Researcher: The target is the N-acetyltransferase ats1 from Legionella, possibly just one domain of it. Its sequence is: MQKFVRAATVEDLDFIYSSLQEDLKEQGVLHRFSYSKEDFRKAIFCDNPLAFFLILIMNEQRAGFVNYTMDNRNFTVNFPSKNLYINDLYVKKSYRRMKGATLLMEKIKEIAIKNSCGRIEGFVLADNTVSLAFYQKYMRAKIISDGLHYMRLEVNPSSNAPT

The binder is a nanobody, numbered sequentially along its chain, and starts as: QVQLVESGGGSVQAGGSLRLSCAASGVTDGIVLMGWFRQAPGKQREFVAAIRNPGGTTYYADSVKGRFTITRDNAKNTMYLQMDSLKPEDTAVYYCNALEKIILRGYKPYWGQGTQVTVSS

Backbone model:
């Protein structure tokens, strides 16, 4: 089975636009999504996008995505280096349990290193025991339970400063 | 903006019961999850229970499974935690929590002010 992750291009617009809405519908908040497809295209496929997308490919099919930002956002402490923050990670139901999330996260790590990010962070919903187990055991991320479960993967030794 | 107000805390003897309530107000239609966390003196805040919006799927910490039940009245935007077979170890400040999905930016948490639960031997 061919599996890989690549950066999104504008040819992925239809997939991303529909799959993000599917994810938001599963969460019960599709009504909060007000982008037209053209406004979404302009916001994402431009020189300074609102968020970046990676596409999961399985057997030549688009199977999922992750979207992320890179900024100085830190939920627990001021941190002097750039962070990679994961906004959404979605794998279509028919492609789940095939290590797609692992491939997406390995690509995220590669991007964080390439861009000199000190941390990879994201929220994990408290009810999502599968994602918690994945981040703790497989990715060896630190789970910080201050109000939410924060996932934090330190990218280099200097980024292990106390929270 | 979401505001959360807890009620129902108090003192009870071990083996007793309490029911906590959390009323949500403001712009609540972006809330994807509500739940309870608790913090005992000198300890870190810990997860207790959560309930999904919509669908009502529930999740519990191992330490409370079988004893606590989380429910939600969607018409009243109110979440409840029924706590039965209470133990001294359940003594803590209980915090209501809600998570709002922010499009392309992850989640924003909201917290209540907390309500004290005291379980005496």

Where does it sit?

Modeller: On a site spanning the target's helical residues around Leu24 and Arg32, strand residues including Phe53, Asn87 and Phe123, and loops carrying Asp127 and Leu148. All structures and binding effects here are computed, not measured.

Researcher: The binder's Thr57, in CDR2, has no steady contact with the target. What does Thr57Arg do?

Modeller: It is expected to help, and this design becomes the baseline. Arginine makes no lasting contact either, so the interface offers no explanation.

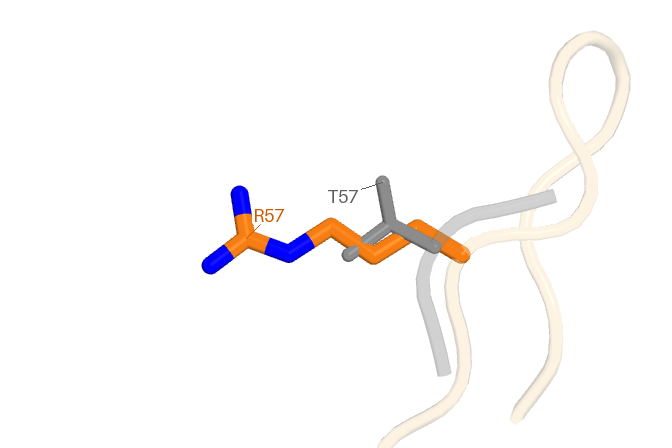
Thr57Arg, with the old side chain gray and the new one orange; target residues, blue in close-ups, are too distant to appear. Throughout, dashed lines are the polar contacts of just the one model drawn; the discussion ignores those that don't recur across predictions.

Researcher: Nearby, the binder's Pro54 rests against the target's Gln27 and Gly28. What about Pro54Ala?

Modeller: Predicted affinity increases, so alanine joins the baseline. It only grazes target residues Glu26 to Gly28, but the binder's Leu33 and Trp111 gain contacts with the target's Leu148 and Asp146, respectively. Removing the rigid ring may let the binder settle better.

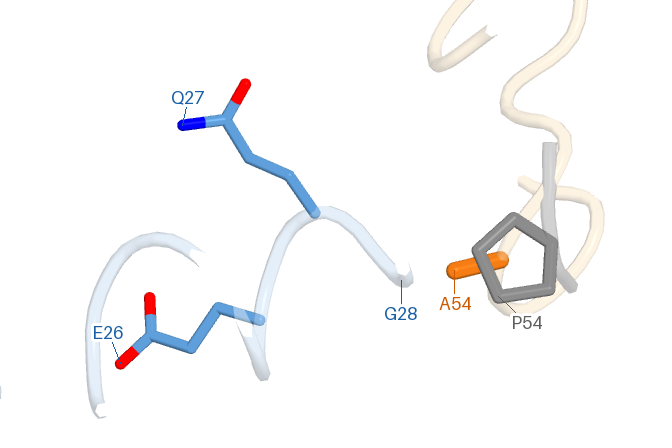
Pro54Ala beside target residues Glu26, Gln27 and Gly28.

Researcher: And Asn97Gly, at the base of CDR3, where asparagine lies against the target's Leu148?

Modeller: It is predicted to stabilize the complex and is carried forward. Glycine has no steady target contact. Perhaps a polar amide is a poor neighbour for that hydrophobic leucine.

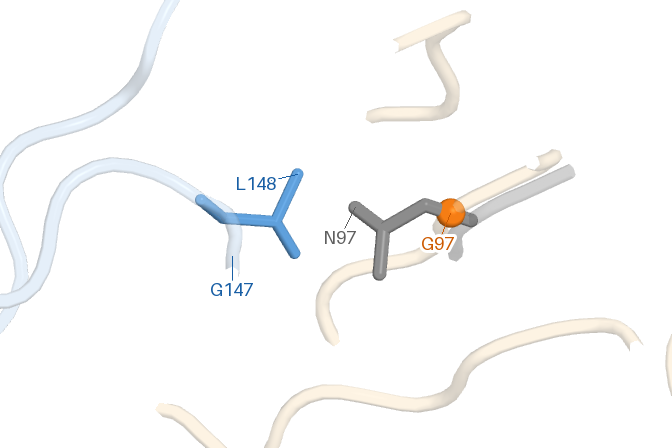
Asn97Gly with target residues Gly147 and Leu148.

Researcher: In CDR3, Leu104 nestles against the target's Tyr35, Phe40 and Phe53, and its backbone hydrogen-bonds to the target's Asn87. How does Leu104Thr fare?

Modeller: Predicted affinity is about the same, so leucine stays. Of the three aromatics, threonine keeps only Tyr35, and its backbone bonds to the target's Asn67 instead. The binder's Gly106 gains a backbone hydrogen bond with Asn87, which may offset the lost packing.

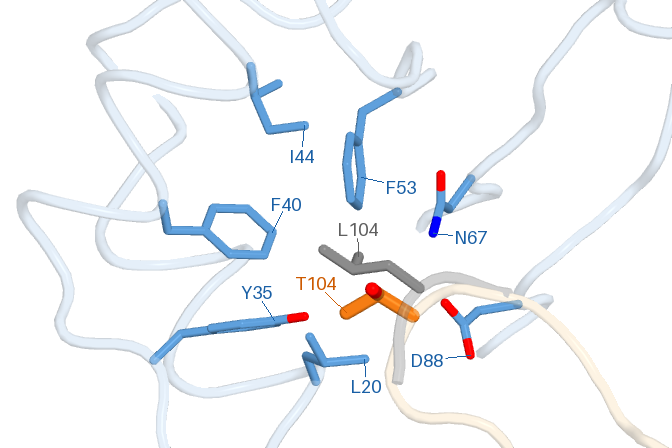
Leu104Thr among target residues including Tyr35, Phe40, Phe53 and Asn67.

Researcher: Tyr59 in CDR2 just brushes the target's Asp127. What happens with Tyr59Lys?

Modeller: No real change in affinity is predicted, and the baseline stands. Lysine lies against the target's Asp127 and Thr129 without forming a salt bridge. The binder's Leu33 gains contact with the target's Ala126, while its Val32 and Tyr107 lose packing against the target's Gln27. These changes may cancel.

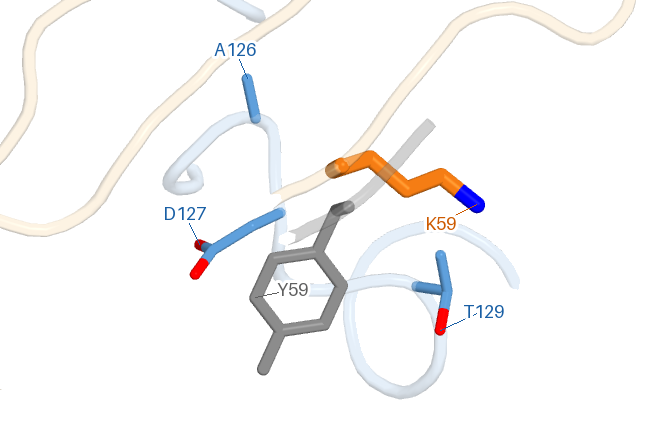
Tyr59Lys near target residues Ala126, Asp127 and Thr129.

Researcher: The baseline's Ala54 lightly touches target residues Glu26 to Gly28. What about Ala54Gly?

Modeller: That design is expected to be a weaker binder, so alanine remains. Glycine loses even those light contacts. With alanine ahead of both proline and glycine, the position seems to suit a small side chain and moderate backbone freedom.

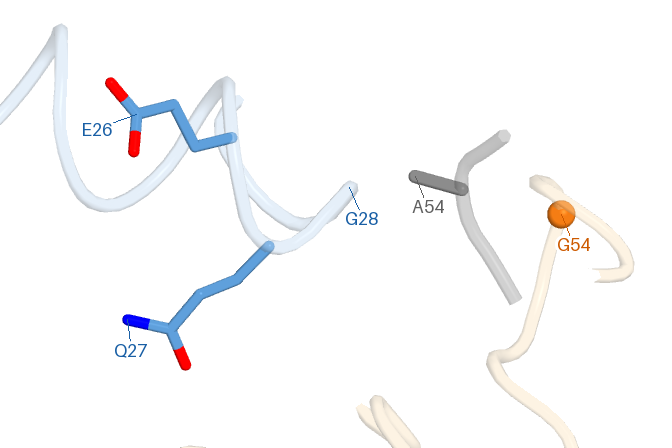
Ala54Gly beside target residues Glu26, Gln27 and Gly28.

Researcher: Ile103 in CDR3 sits against the target's Leu24, Arg32 and Phe33. What does Ile103Glu do?

Modeller: Predicted affinity decreases sharply, and isoleucine is kept. Glutamate retains only Phe33, and the binder's Leu104 loses the target's Phe53. No salt bridge to Arg32 appears, so the replacement probably puts an uncompensated charge in a largely hydrophobic spot.

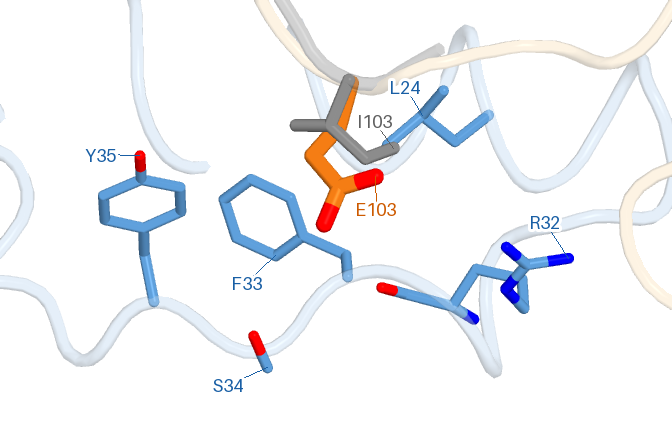
Ile103Glu with target residues including Leu24, Arg32 and Phe33.

Researcher: In CDR1, Asp29 touches the target's His31 and Arg32, hydrogen-bonding to the histidine through backbone and side chain and forming a salt bridge with the arginine. And Asp29Pro?

Modeller: It is expected to hurt greatly and is not adopted. Proline keeps the backbone bond and packing with His31, but loses the other hydrogen bond and all contact with Arg32. The carboxylate likely matters, though proline's rigidity could contribute too.

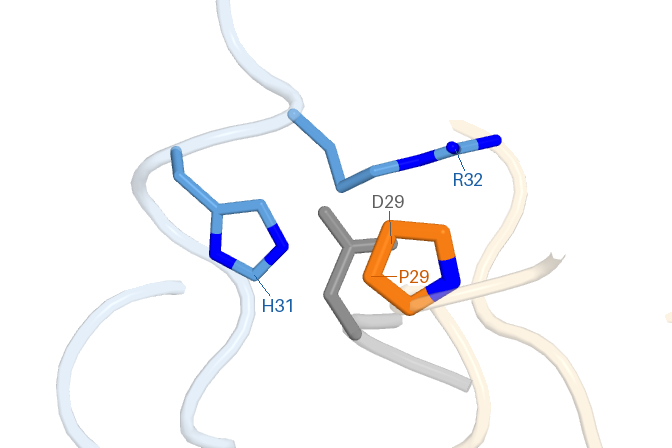
Asp29Pro next to target residues His31 and Arg32.

Researcher: Back at the binder's Tyr59, with its slight touch on the target's Asp127, how does Tyr59Glu compare?

Modeller: It is expected to bind much like the baseline, which is unchanged. Glutamate lies against Asp127 despite their like charges. Since lysine is also neutral in effect, charge appears to matter little here.

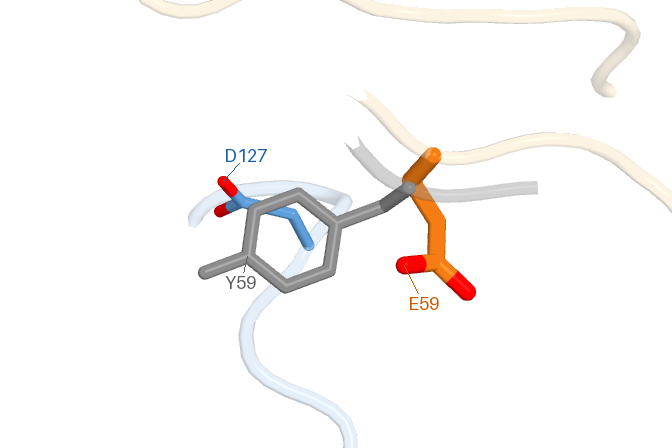
Tyr59Glu beside the target's Asp127.

Researcher: Ile31 in CDR1 makes only glancing contact with the target's Val29. What about Ile31Leu?

Modeller: Predicted affinity holds about level, so isoleucine stays. Leucine makes the same faint contact, and branching probably counts for little with so little touching.

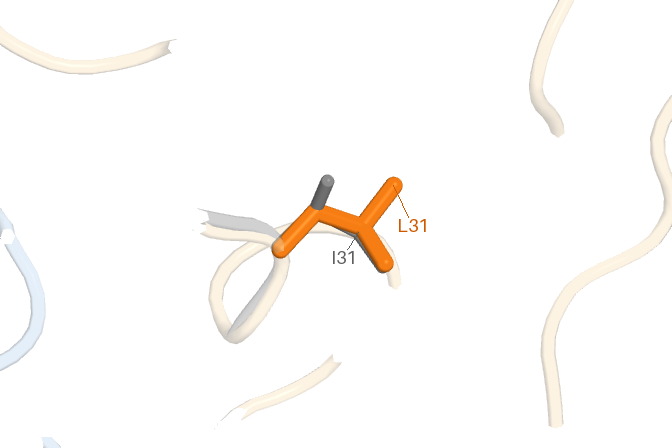
Ile31Leu, with no target residue near enough to be drawn.

Researcher: Arg105 in CDR3 hydrogen-bonds to the backbone of the target's Leu50. What does Arg105Asp do?

Modeller: It is predicted to destabilize the complex, so arginine remains. Aspartate loses that bond and merely skims the target's Tyr85 and Asn87, although the binder's Leu104 gains contact with the target's Leu20. The backbone partner is presumably a carbonyl, which long arginine can donate to and short aspartate cannot.

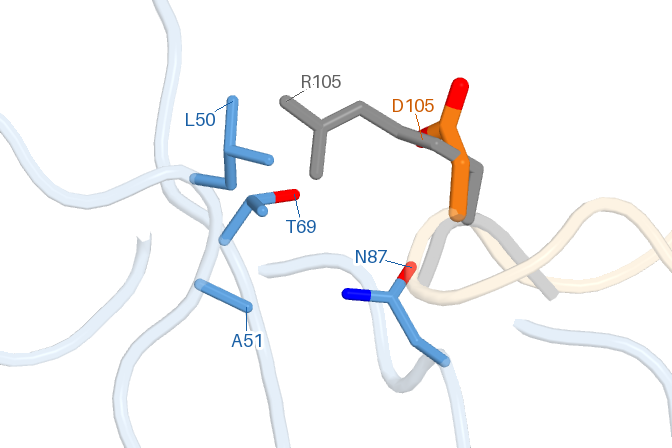
Arg105Asp with target residues Leu50, Ala51, Thr69 and Asn87.

Researcher: In the baseline, CDR1's Leu33 has no consistent target contact. And Leu33Val?

Modeller: It is expected neither to help nor to hurt, and is not carried forward. Valine just reaches the target's Leu125 and Leu148, probably too lightly to matter.

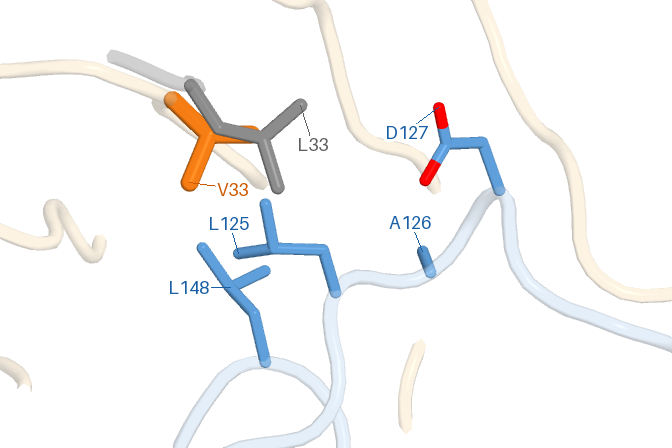
Leu33Val near target residues Leu125, Ala126, Asp127 and Leu148.

Researcher: Gly106 in CDR3 grazes the target's Tyr85 and Asn87. How does Gly106Asn fare?

Modeller: The replacement is expected to reduce affinity, so glycine stays. Asparagine has the same faint contacts, but the binder shifts on the target and its Tyr107 loses packing against the target's Gln27. The loop may need glycine's small size or flexibility here.

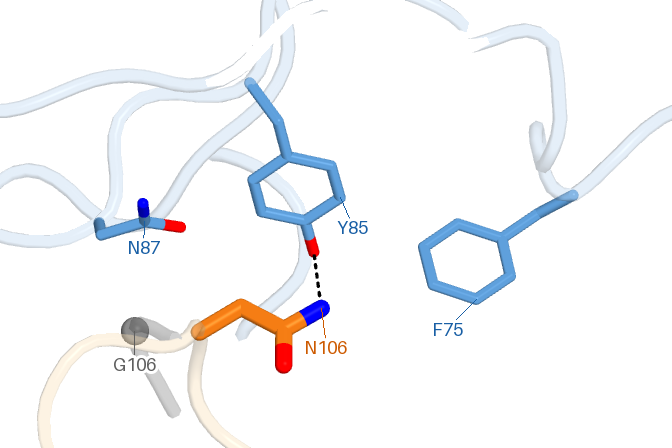
Gly106Asn near target residues Phe75, Tyr85 and Asn87.

Researcher: What about Tyr59Phe, removing the hydroxyl from the binder tyrosine that brushes the target's Asp127?

Modeller: Predicted affinity is essentially unchanged, and the baseline keeps tyrosine. Phenylalanine makes no steady contact. Together with lysine and glutamate, this suggests the position contributes little.

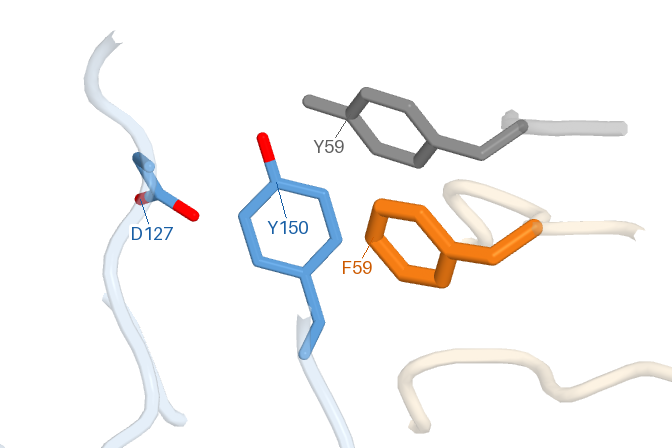
Tyr59Phe with target residues Asp127 and Tyr150.

Researcher: Gly30 in CDR1 lightly touches the target's Val29 and Arg32. What does Gly30Pro do?

Modeller: Predicted affinity decreases, so glycine is retained. Proline presses against Arg32, and the binder's Glu100 loses its salt bridge to that arginine. The ring may crowd Arg32 away from its partner.

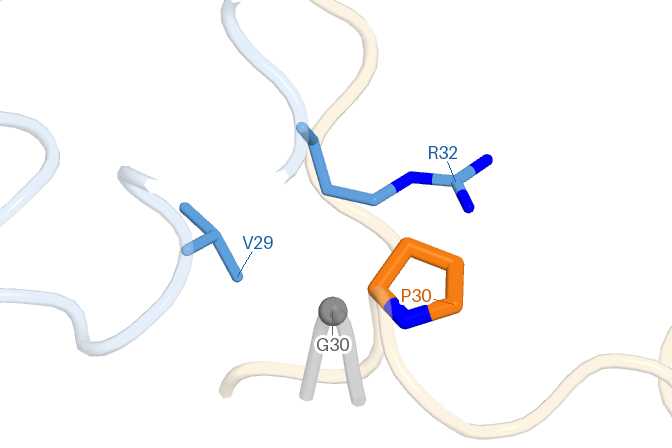
Gly30Pro beside target residues Val29 and Arg32.

Researcher: And Gly30Met, at the same binder glycine beside the target's Val29 and Arg32?

Modeller: This design is expected to be a much weaker binder and is set aside. Methionine contacts both residues, but the binder's Glu100 again loses its salt bridge, and its Asp29 loses the backbone bond to the target's His31. The binder's Leu104 trades the target's Tyr35 for Ala51, and its Arg105 gains a salt bridge with the target's Asp71, apparently without compensating. Both replacements suggest that bulk here disrupts the pairing around Arg32.

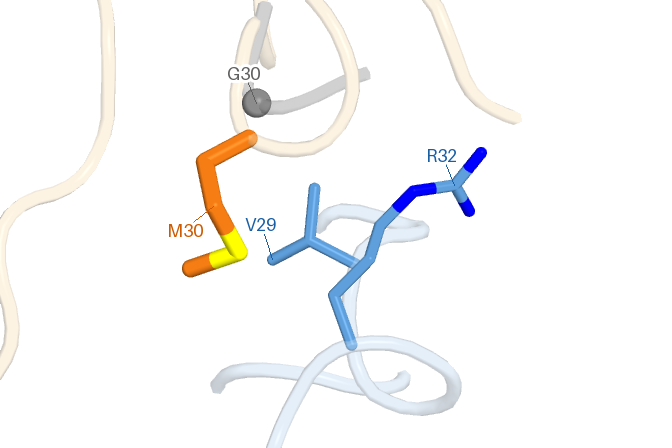
Gly30Met beside target residues Val29 and Arg32.

Researcher: Which design is best overall?

Modeller: The one with Pro54Ala + Thr57Arg + Asn97Gly. It is expected to be a much stronger binder than the start, and its interface is modelled with confidence. Its sequence is: QVQLVESGGGSVQAGGSLRLSCAASGVTDGIVLMGWFRQAPGKQREFVAAIRNAGGRTYYADSVKGRFTITRDNAKNTMYLQMDSLKPEDTAVYYCGALEKIILRGYKPYWGQGTQVTVSS

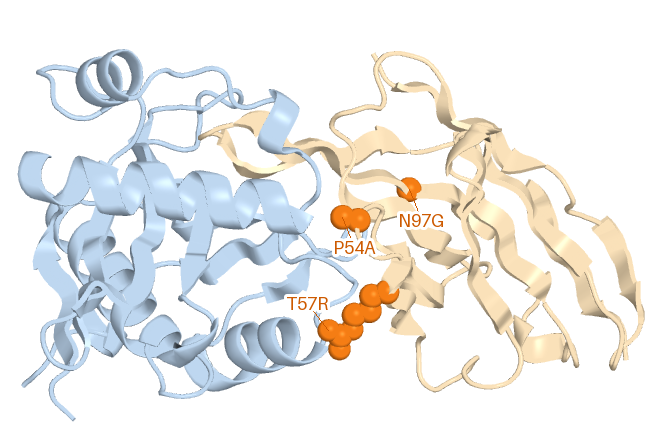
The final complex, with the target pale blue, the binder pale orange and side chains that differ from the start as orange spheres.

Researcher: So what does this target want from a binder?

Modeller: The predictions favor acidic side chains at binder positions 29 and 100 to pair with the target's Arg32, and glycine at 30 to leave them room. In CDR3, they favor hydrophobic Ile103, a long hydrogen-bond donor like Arg105, and glycine at 106. Leu104 fills an aromatic patch, though threonine does about as well.

The model also pairs the binder's Lys101 and Arg52 with the target's Asp88 and Asp127, respectively, and lays the binder's Leu99, Tyr107 and Pro109 against the target's Phe123. These positions are not varied, so their importance is inferred from contacts alone.

Elsewhere on the binder, the predictions favor Ala54, Gly97 and, for unclear reasons, Arg57. Position 59 tolerates varied chemistry, and 31 and 33 accept conservative swaps. They disfavor acids at 103 and 105, proline at 29, proline or glycine at 54, and added bulk at 30 or 106.